The starting design was a 113-residue nanobody (VHH) that had no well-defined position on its target, a Sel1 repeat family protein from Bradyrhizobium sp. STM 3809. All structures and binding outcomes described here were computed, not measured.

Target sequence: MRRRSKIAVAVVAFVFGAATADARPRGDGWAAFARGDYLRAAALLAPIAHRGDPRAMTALGYMYGHGFGVPQSYESAVELYIAAAESGEPAAQYLLGLSYDKGHGVGQDDVLAYKWLSLAAAAAPGHQREPYLRIRDAVAFKMSPDEVVEGQRLALEWRRGQSSRAKLIAPEAGL

Starting nanobody: DVQLVESGGGLVQPGGSLRLSCAASESFFKHRAMAWYRQGPGEQRELVAVIYYSGLTFYADSVKGRFTISRDNAKNMVYLLMSNLRPEDTAVYYCNRFYSRPWGQGTQVTVSS

Backbone model:
Amino acid sequence: MRRRSKIAVAVVAFVFGAATADARPRGDGWAAFARGDYLRAAALLAPIAHRGDPRAMTALGYMYGHGFGVPQSYESAVELYIAAAESGEPAAQYLLGLSYDKGHGVGQDDVLAYKWLSLAAAAAPGHQREPYLRIRDAVAFKMSPDEVVEGQRLALEWRRGQSSRAKLIAPEAGL
Amino acid sequence: DVQLVESGGGLVQPGGSLRLSCAASESFFKHRAMAWYRQGPGEQRELVAVIYYSGLTFYADSVKGRFTISRDNAKNMVYLLMSNLRPEDTAVYYCNRFYSRPWGQGTQVTVSS
């Protein structure tokens, strides 16, 4: 098993896994995504993503980021991750954090990577939290103390504003 | 600090057309998917159309084939061309980033029955 393929499969299972009860597959698109049939997954999930489903946005973004079932595009991936991350989707917050850490589709920025990875870890259920923290801490290792404090401040500021955003735009109400 | 301004609404007869405009600051607009939403009287705000920075577009089923979203990235503008308008399209229309606030004042579209 190639390291690149093994890492991609592990990220998909870890980030999008079926362990959450409310993440149950809702038709052929999610089943196709879970088994790696990305051509079918992209075709079936894209309409769902564009109607505002944050999980579908995240999955479609992931497929763009890797060129799975669609031509590879970091810019398209980040556009979808930002939309889903701002709605509070933990998987998107994690992938957005990674995008800032790598400079994929956005300029590299450790402070913003730290912010989004911290938010992802705070929202992550169960065993997903520790791996997210480990990645955040790896980013923090490259940062000055002042940059870490700024990343923490930005995460708290975002969290403080979240109830106002949710009140104005229900994630699925506008569908 | 004003991040976006909607305009172009008005009163129109059924079957008519309107073009809505949204001006945004560069920092609000760049690398962001933009969307039009609408809110009728006593209703929740609903998504009408989305356009990605790349130019890819998606529409709510209720407006597909009648509405066209477009953007000018050089001018930081988003547009919604509404054709074949129906009374049920009567709403305040809002432009925003696909997931985000703040909301502008919106622009009223009224389709007289």
């Amino acid at each position: 098993m190639r390291r690149r393929s093994k890492i991609a499969v592990a990220v998909v299972a870890f980030v999008f896994g079926a362990a959450t009860a409310d993440a149950r597959p809702r038709g052929d698109g999610w089943a196709a995504f879970a088994r790696g049939d990305y051509l079918r997954a992209a075709a079936l999930l894209a309409p769902i993503a564009h109607r505002g489903d944050p999980r579908a946005m995240t999955a479609l973004g992931y497929m763009y980021g890797h060129g799975f079932g669609v031509p590879q595009s970091y810019e398209s991936a980040v556009e979808l991750y930002i939309a889903a991350a701002e709605s509070g989707e933990p998987a998107a917050q994690y992938l957005l954090g990674l995008s800032y850490d790598k400079g994929h589709g956005v300029g590299q920025d450790d402070v913003l990577a730290y912010k989004w990875l911290s938010l992802a870890a705070a929202a992550a259920p169960g065993h997903q939290r520790e791996p997210y923290l480990r990645i955040r801490d790896a980013v923090a290792f490259k940062m000055s103390p002042d940059e870490v404090v700024e990343g923490q401040r930005l995460a708290l500021e975002w969290r403080r504003g979240q109830s106002s955003r949710a009140k104005l735009i229900a994630p699925e109400a506008g569908l | 600090d004003v991040q976006l301004v909607e305009s172009g609404g008005g009163l129109v007869q059924p079957g008519g057309s309107l073009r809505l405009s949204c001006a945004a600051s560069e920092s609000f607009f760049k690398h962001r998917a933009m969307a039009w939403y609408r809110q009728g009287p006593g209703e929740q705000r609903e998504l009408v159309a989305v356009i990605y920075y790349s130019g890819l577009t998606f529409y709510a089923d209720s407006v597909k084939g009648r509405f066209t979203i477009s953007r000018d990235n050089a001018k930081n503008m988003v547009y919604l061309l509404m054709s074949n308008l129906r009374p049920e399209d009567t709403a305040v229309y809002y432009c925003n980033r696909f997931y985000s606030r703040p909301w502008g004042q919106g622009t009223q579209v009224t389709v007289s029955s």

Residues are numbered sequentially along each chain, not by an antibody scheme. Every substitution was in the nanobody, and each mutant was built from and compared with the current lead, the best design up to that point.

Val50→Ile, in CDR2, was predicted to bind worse than the starting design and was dropped. Isoleucine adds a carbon to a branched, nonpolar side chain. Neither version could be placed reliably on the target, so contacts could not explain the difference.

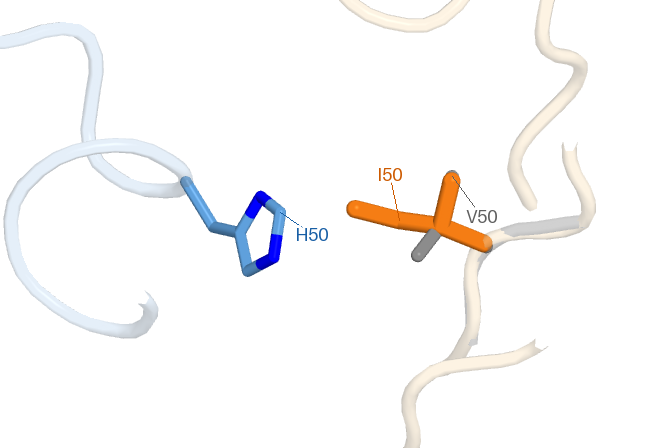
Val50→Ile near target His50, with the earlier binder laid onto the new pose; the old side chain is gray, the new one orange and target residues blue. Dashes in these pictures mark polar contacts in a single prediction; the discussion ignores those that don't recur across predictions.

Tyr99→Glu, in CDR3, was computed to be unfavorable, and the starting design remained the current lead. An aromatic ring gave way to a flexible, negatively charged side chain. The binding position was uncertain before and after, leaving no particular interaction to blame.

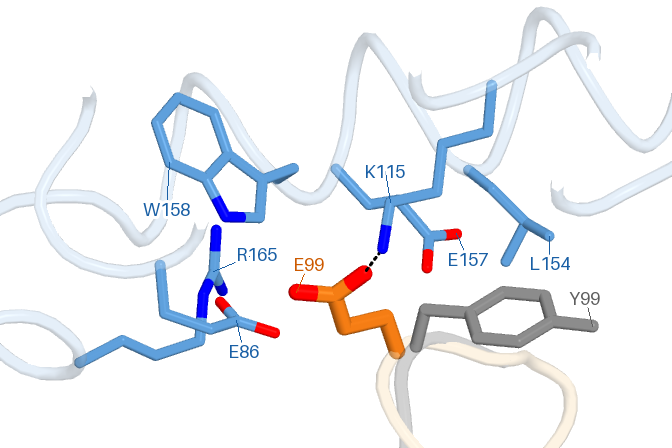
Tyr99→Glu with target Glu86, Lys115, Leu154, Glu157, Trp158 and Arg165, the earlier binder laid onto the new pose.

With Tyr99→Trp, the modelled interaction got much stronger, and this mutant became the current lead. The nanobody now settled on a largely helical patch. Trp99 formed a hydrogen bond to the backbone of target His50 and lay against target His50, Arg51, Gly52 and Met57. Tryptophan combines a broad, flat surface with an NH donor, which probably let it anchor where tyrosine and glutamate had not.

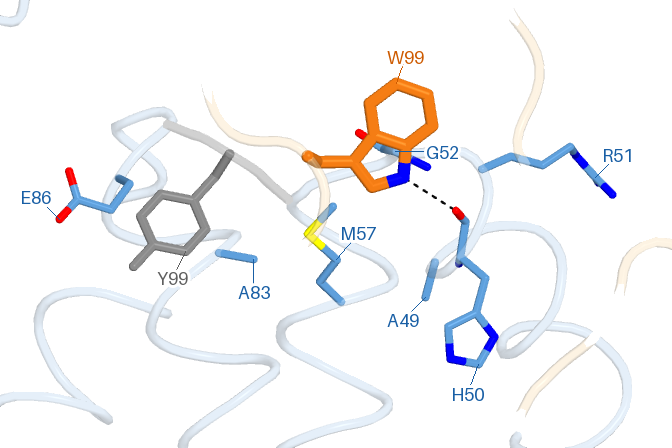
Tyr99→Trp among target residues including His50, Arg51, Gly52 and Met57.

Trp99→His was predicted to bind far worse, so tryptophan stayed. The nanobody no longer had a dependable position, where Trp99 had held it against target His50 and its neighbors. Histidine can also donate a hydrogen bond from its ring, which suggests that the size and reach of tryptophan mattered as well.

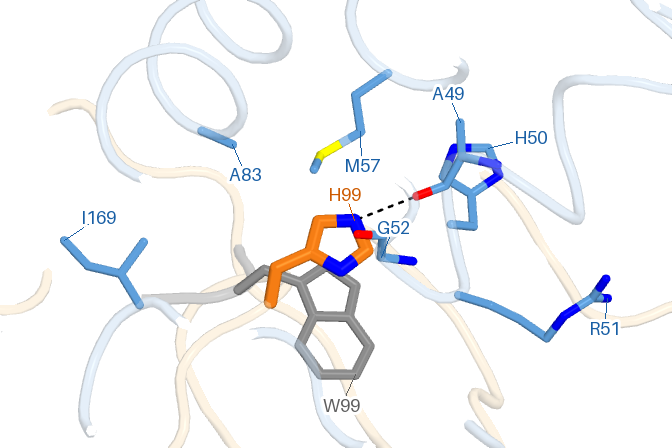
Trp99→His with target Ala49, His50, Arg51, Gly52, Met57, Ala83 and Ile169.

Phe58→Tyr, in CDR2, was computed to be favorable and joined Trp99 in the current lead. Phenylalanine had rested against target His50, while tyrosine kept that contact and also reached target Pro47. No hydrogen bond appeared for the added hydroxyl, so the gain probably came from fuller packing.

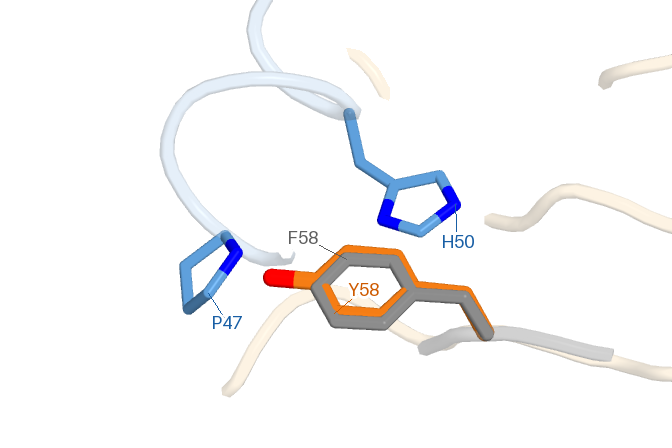
Phe58→Tyr beside target Pro47 and His50.

Ser54→Ala, in CDR2, made the modelled interaction much weaker and was discarded. Serine had only grazed target Ser76, and alanine made similarly faint contact with target Glu75 and Glu79. Elsewhere, nanobody Tyr58 lost its packing against target Pro47. These modest changes did not fully explain so large a drop.

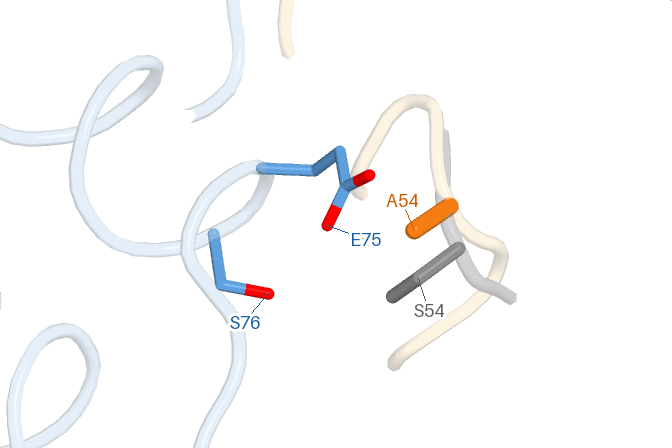
Ser54→Ala near target Glu75 and Ser76.

Tyr52→Arg, also in CDR2, was computed to be highly unfavorable. Tyr52 had hydrogen-bonded to target His50 while lying against target Ser76, Glu79 and Leu80, but the mutant could not be positioned with confidence. Although arginine might seem a good partner for the nearby glutamate, its flexible, charged chain apparently could not replace a rigid ring.

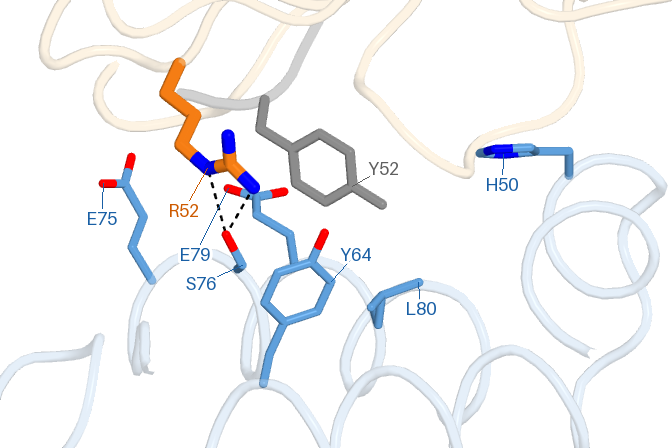
Tyr52→Arg with target His50, Tyr64, Glu75, Ser76, Glu79 and Leu80.

The CDR1 mutant Ala33→Pro was predicted to bind far worse. Ala33 had sat against target Glu79 and hydrogen-bonded to it through the backbone, whereas the mutant had no settled binding mode. Proline lacks a backbone NH and restricts the shape of a loop, and either property could have been responsible.

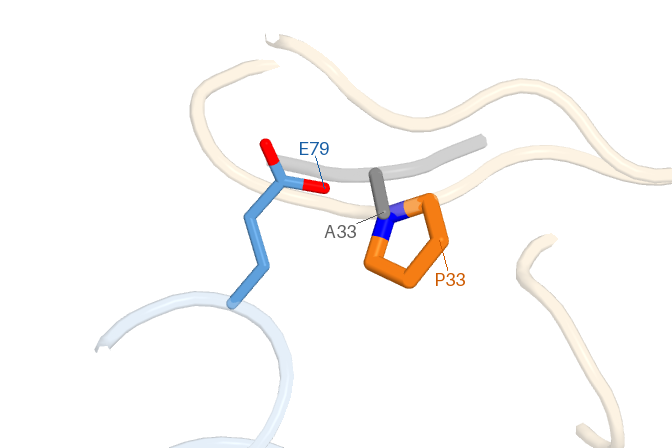
Ala33→Pro beside target Glu79.

After Tyr58→Gly, the modelled interaction became much weaker. The ring that had covered target Pro47 and His50 was gone, and the placement of the nanobody became uncertain. Glycine offers no side chain to pack and may also have loosened the local backbone.

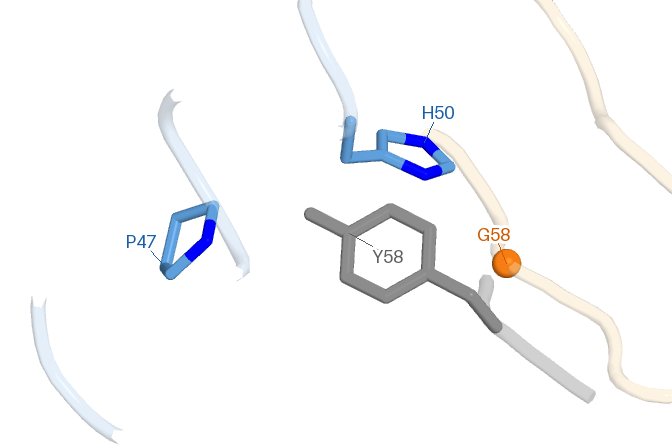
Tyr58→Gly with target Pro47 and His50.

Tyr52→Ile and Tyr53→Phe, made together in CDR2, were computed to be strongly unfavorable. In the current lead, Tyr52 had hydrogen-bonded to target His50, and the backbone of Tyr53 to target Glu79. The double mutant lacked both hydroxyls and the ring at position 52, and it gave no reliable complex. The effects of the two substitutions could not be separated.

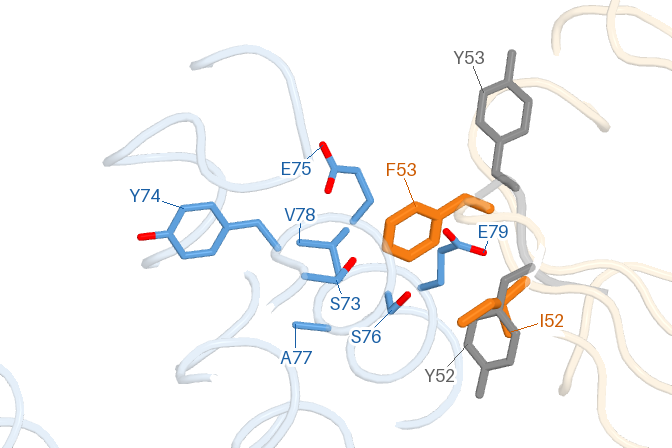
Tyr52→Ile and Tyr53→Phe along target Ser73 through Glu79, the mutant laid onto the earlier design's pose.

Tyr52→Leu was predicted to bind much worse, and its position on the target was unresolved. Leucine is hydrophobic, but it cannot make the side-chain hydrogen bond to target His50 or present a flat face to target Ser76, Glu79 and Leu80. Taken with the arginine result, this suggested that the site suited tyrosine's combination of ring and hydroxyl.

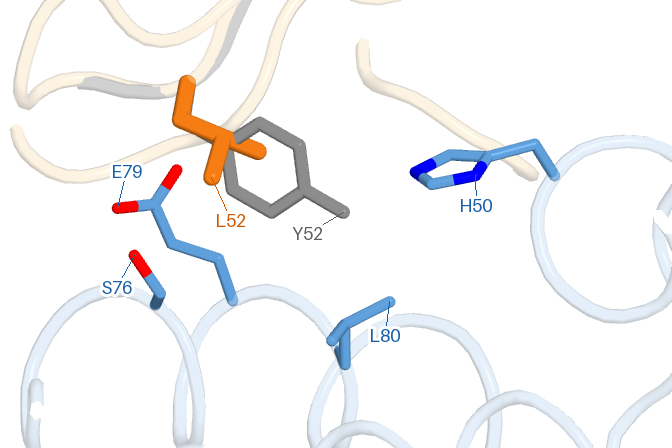
Tyr52→Leu with target His50, Ser76, Glu79 and Leu80, the mutant laid onto the earlier design's pose.

Combining Tyr58→Trp with Trp99→His weakened the modelled interaction greatly, leaving the current lead unchanged. The original side chains had flanked target His50, with Tyr58 reaching target Pro47 and Trp99 reaching target Met57. No clear arrangement survived their replacement. Histidine at 99 had already been very costly alone, so this mutant said little about tryptophan at 58.

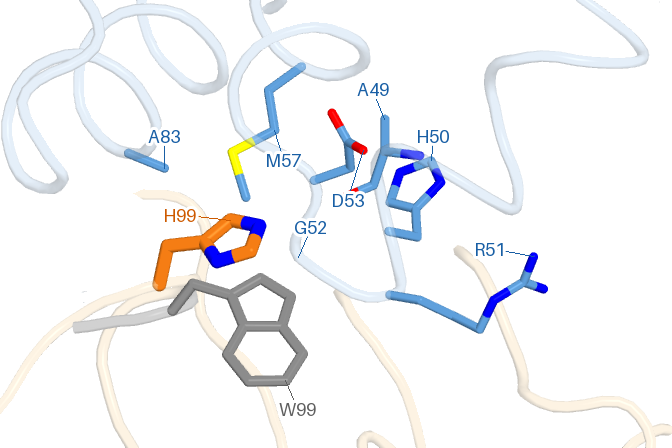
Trp99→His with target residues including His50, Arg51, Gly52 and Met57, the mutant laid onto the earlier design's pose.

Tyr53→Ser was predicted to bind better and was carried forward with Tyr58 and Trp99. Tyrosine had engaged target Glu79 through a backbone hydrogen bond. Serine preserved that bond and also bonded to the same glutamate through its side chain. A hydroxyl close to the backbone was probably better placed to meet the carboxylate than one at the far end of a ring.

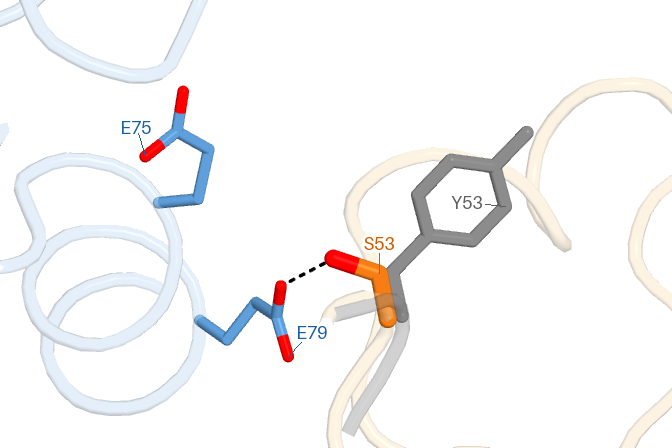
Tyr53→Ser near target Glu75 and Glu79.

Tyr58→Asp was computed to be very unfavorable. Aspartate still contacted target His50 but not Pro47, and the nanobody shifted on the surface. Nanobody Val50 lost its packing with target His50, Tyr52 lost its hydrogen bond to that histidine, and nanobody Leu56 came away from target Tyr64. The ring at 58 therefore seemed to help hold much of CDR2 in register.

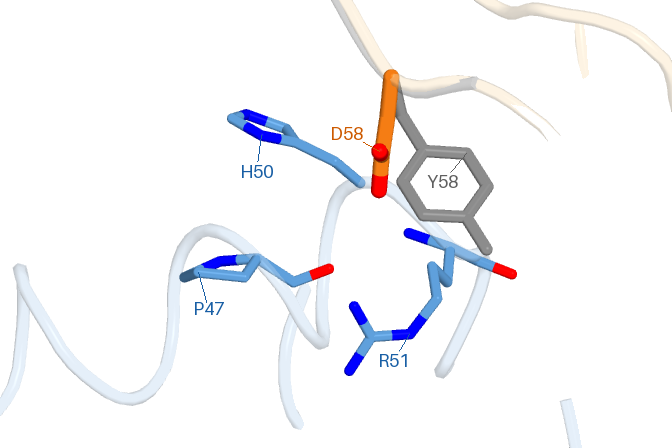
Tyr58→Asp with target Pro47, His50 and Arg51, the earlier binder laid onto the new pose.

With Tyr58→Trp alone, the modelled interaction got weaker, and tyrosine was retained. Tryptophan still covered target Pro47 and His50, which may be why it cost less than glycine or aspartate. However, the backbone hydrogen bond from nanobody Ala33 to target Glu79 disappeared, hinting that the bulkier ring altered the fit elsewhere.

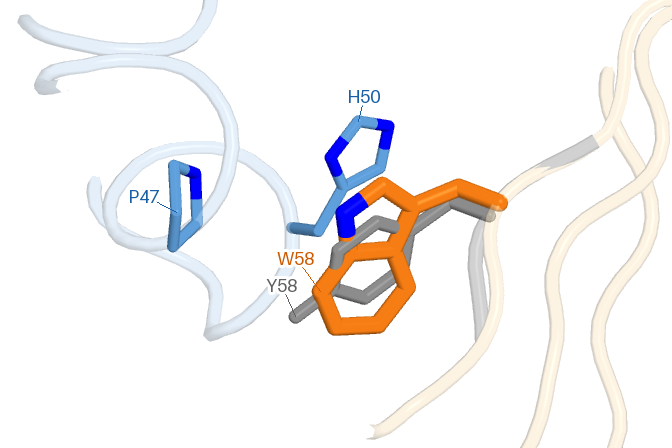
Tyr58→Trp beside target Pro47 and His50.

His31→Phe, in CDR1, left predicted binding about the same and was not adopted. Both residues merely brushed target Glu79. At the margin of the interface, exchanging a polar ring for a nonpolar one apparently had little to act on.

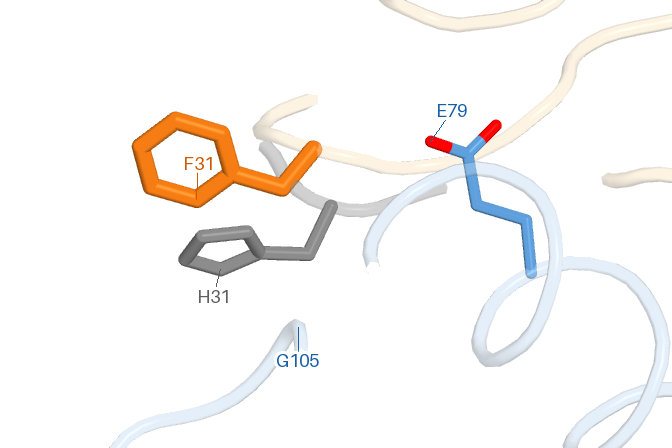
His31→Phe with target Glu79 and Gly105.

Ser54→Ala and Leu56→Asn, made together in CDR2, were computed to be favorable, and both entered the current lead. Leu56 had leaned on target Tyr64, whereas Asn56 hydrogen-bonded to target Tyr64 and Ser76, whose hydroxyls are natural partners for an amide. Position 54 traded a glancing contact with target Ser76 for one with target Glu75. The new bonds were a plausible source of the gain, but Asn56 was never tested alone. Ala54 had been strongly unfavorable by itself in an earlier lead that still had Tyr53, so its role here remained unclear.

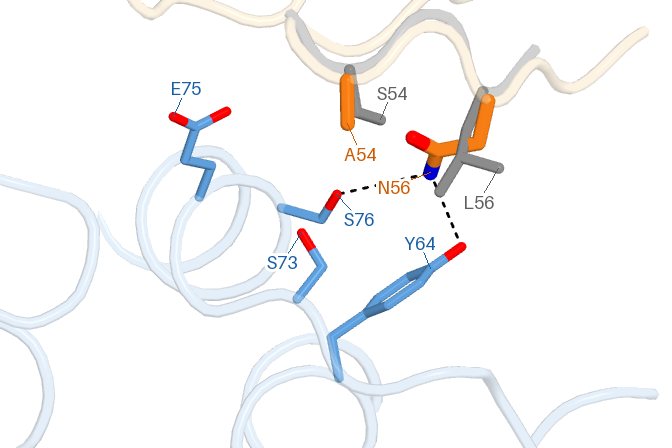
Leu56→Asn and Ser54→Ala with target Tyr64, Ser73, Glu75 and Ser76.

The CDR1 pair Arg32→Gln and Ala33→Val was predicted to bind far worse and was rejected. Arg32 had packed against target Ile82, while glutamine only skimmed target Glu79 and Ile82. Val33 stayed against target Glu79, but nanobody Tyr52 lost its packing there, and nanobody Phe98 parted from target Leu80. The shorter chain at 32, the extra bulk at 33, or both may have disturbed the fit.

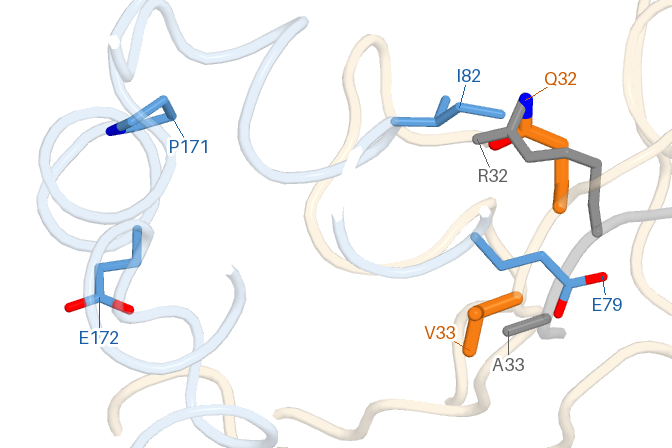
Arg32→Gln and Ala33→Val with target Glu79, Ile82, Pro171 and Glu172.

The best design overall carried Tyr53→Ser, Ser54→Ala, Leu56→Asn, Phe58→Tyr and Tyr99→Trp. It was predicted to bind far better than the starting nanobody, and its interface was modelled with confidence.

Final nanobody: DVQLVESGGGLVQPGGSLRLSCAASESFFKHRAMAWYRQGPGEQRELVAVIYSAGNTYYADSVKGRFTISRDNAKNMVYLLMSNLRPEDTAVYYCNRFWSRPWGQGTQVTVSS

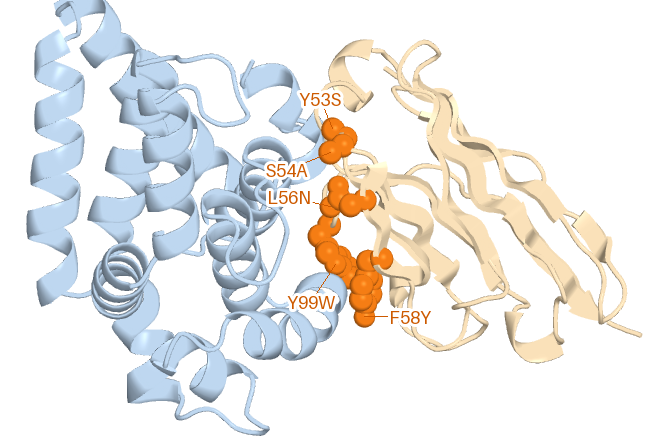
The whole final complex, with the target pale blue, the nanobody pale orange and the side chains that differ from the start as orange spheres.

For this target, the predictions favored a binder that surrounded target His50 with aromatic side chains. Tryptophan at nanobody position 99 brought the largest gain, bonding to that histidine's backbone and covering target Arg51, Gly52 and Met57. Tyrosine at 52 bridged target His50 and the helix bearing Ser76, Glu79 and Leu80, while tyrosine at 58 spanned target Pro47 and His50 and outperformed both phenylalanine and tryptophan. Nanobody Leu47 in the framework, Val50 in CDR2 and Phe98 in CDR3 completed the nonpolar packing around the histidine, although Leu47 and Phe98 were never varied.

Beside that core, the predictions favored short polar side chains: serine at nanobody position 53 for target Glu79, and asparagine at 56, tested only alongside alanine at 54, for target Tyr64 and Ser76. In CDR1 they favored keeping the long Arg32 against target Ile82 and the small Ala33 against target Glu79, while position 31 tolerated either ring tried. They argued against smaller side chains at 99, nonaromatic ones at 52 or 58, proline at 33, the pairing of glutamine at 32 with valine at 33, and alanine at 54 as a lone substitution.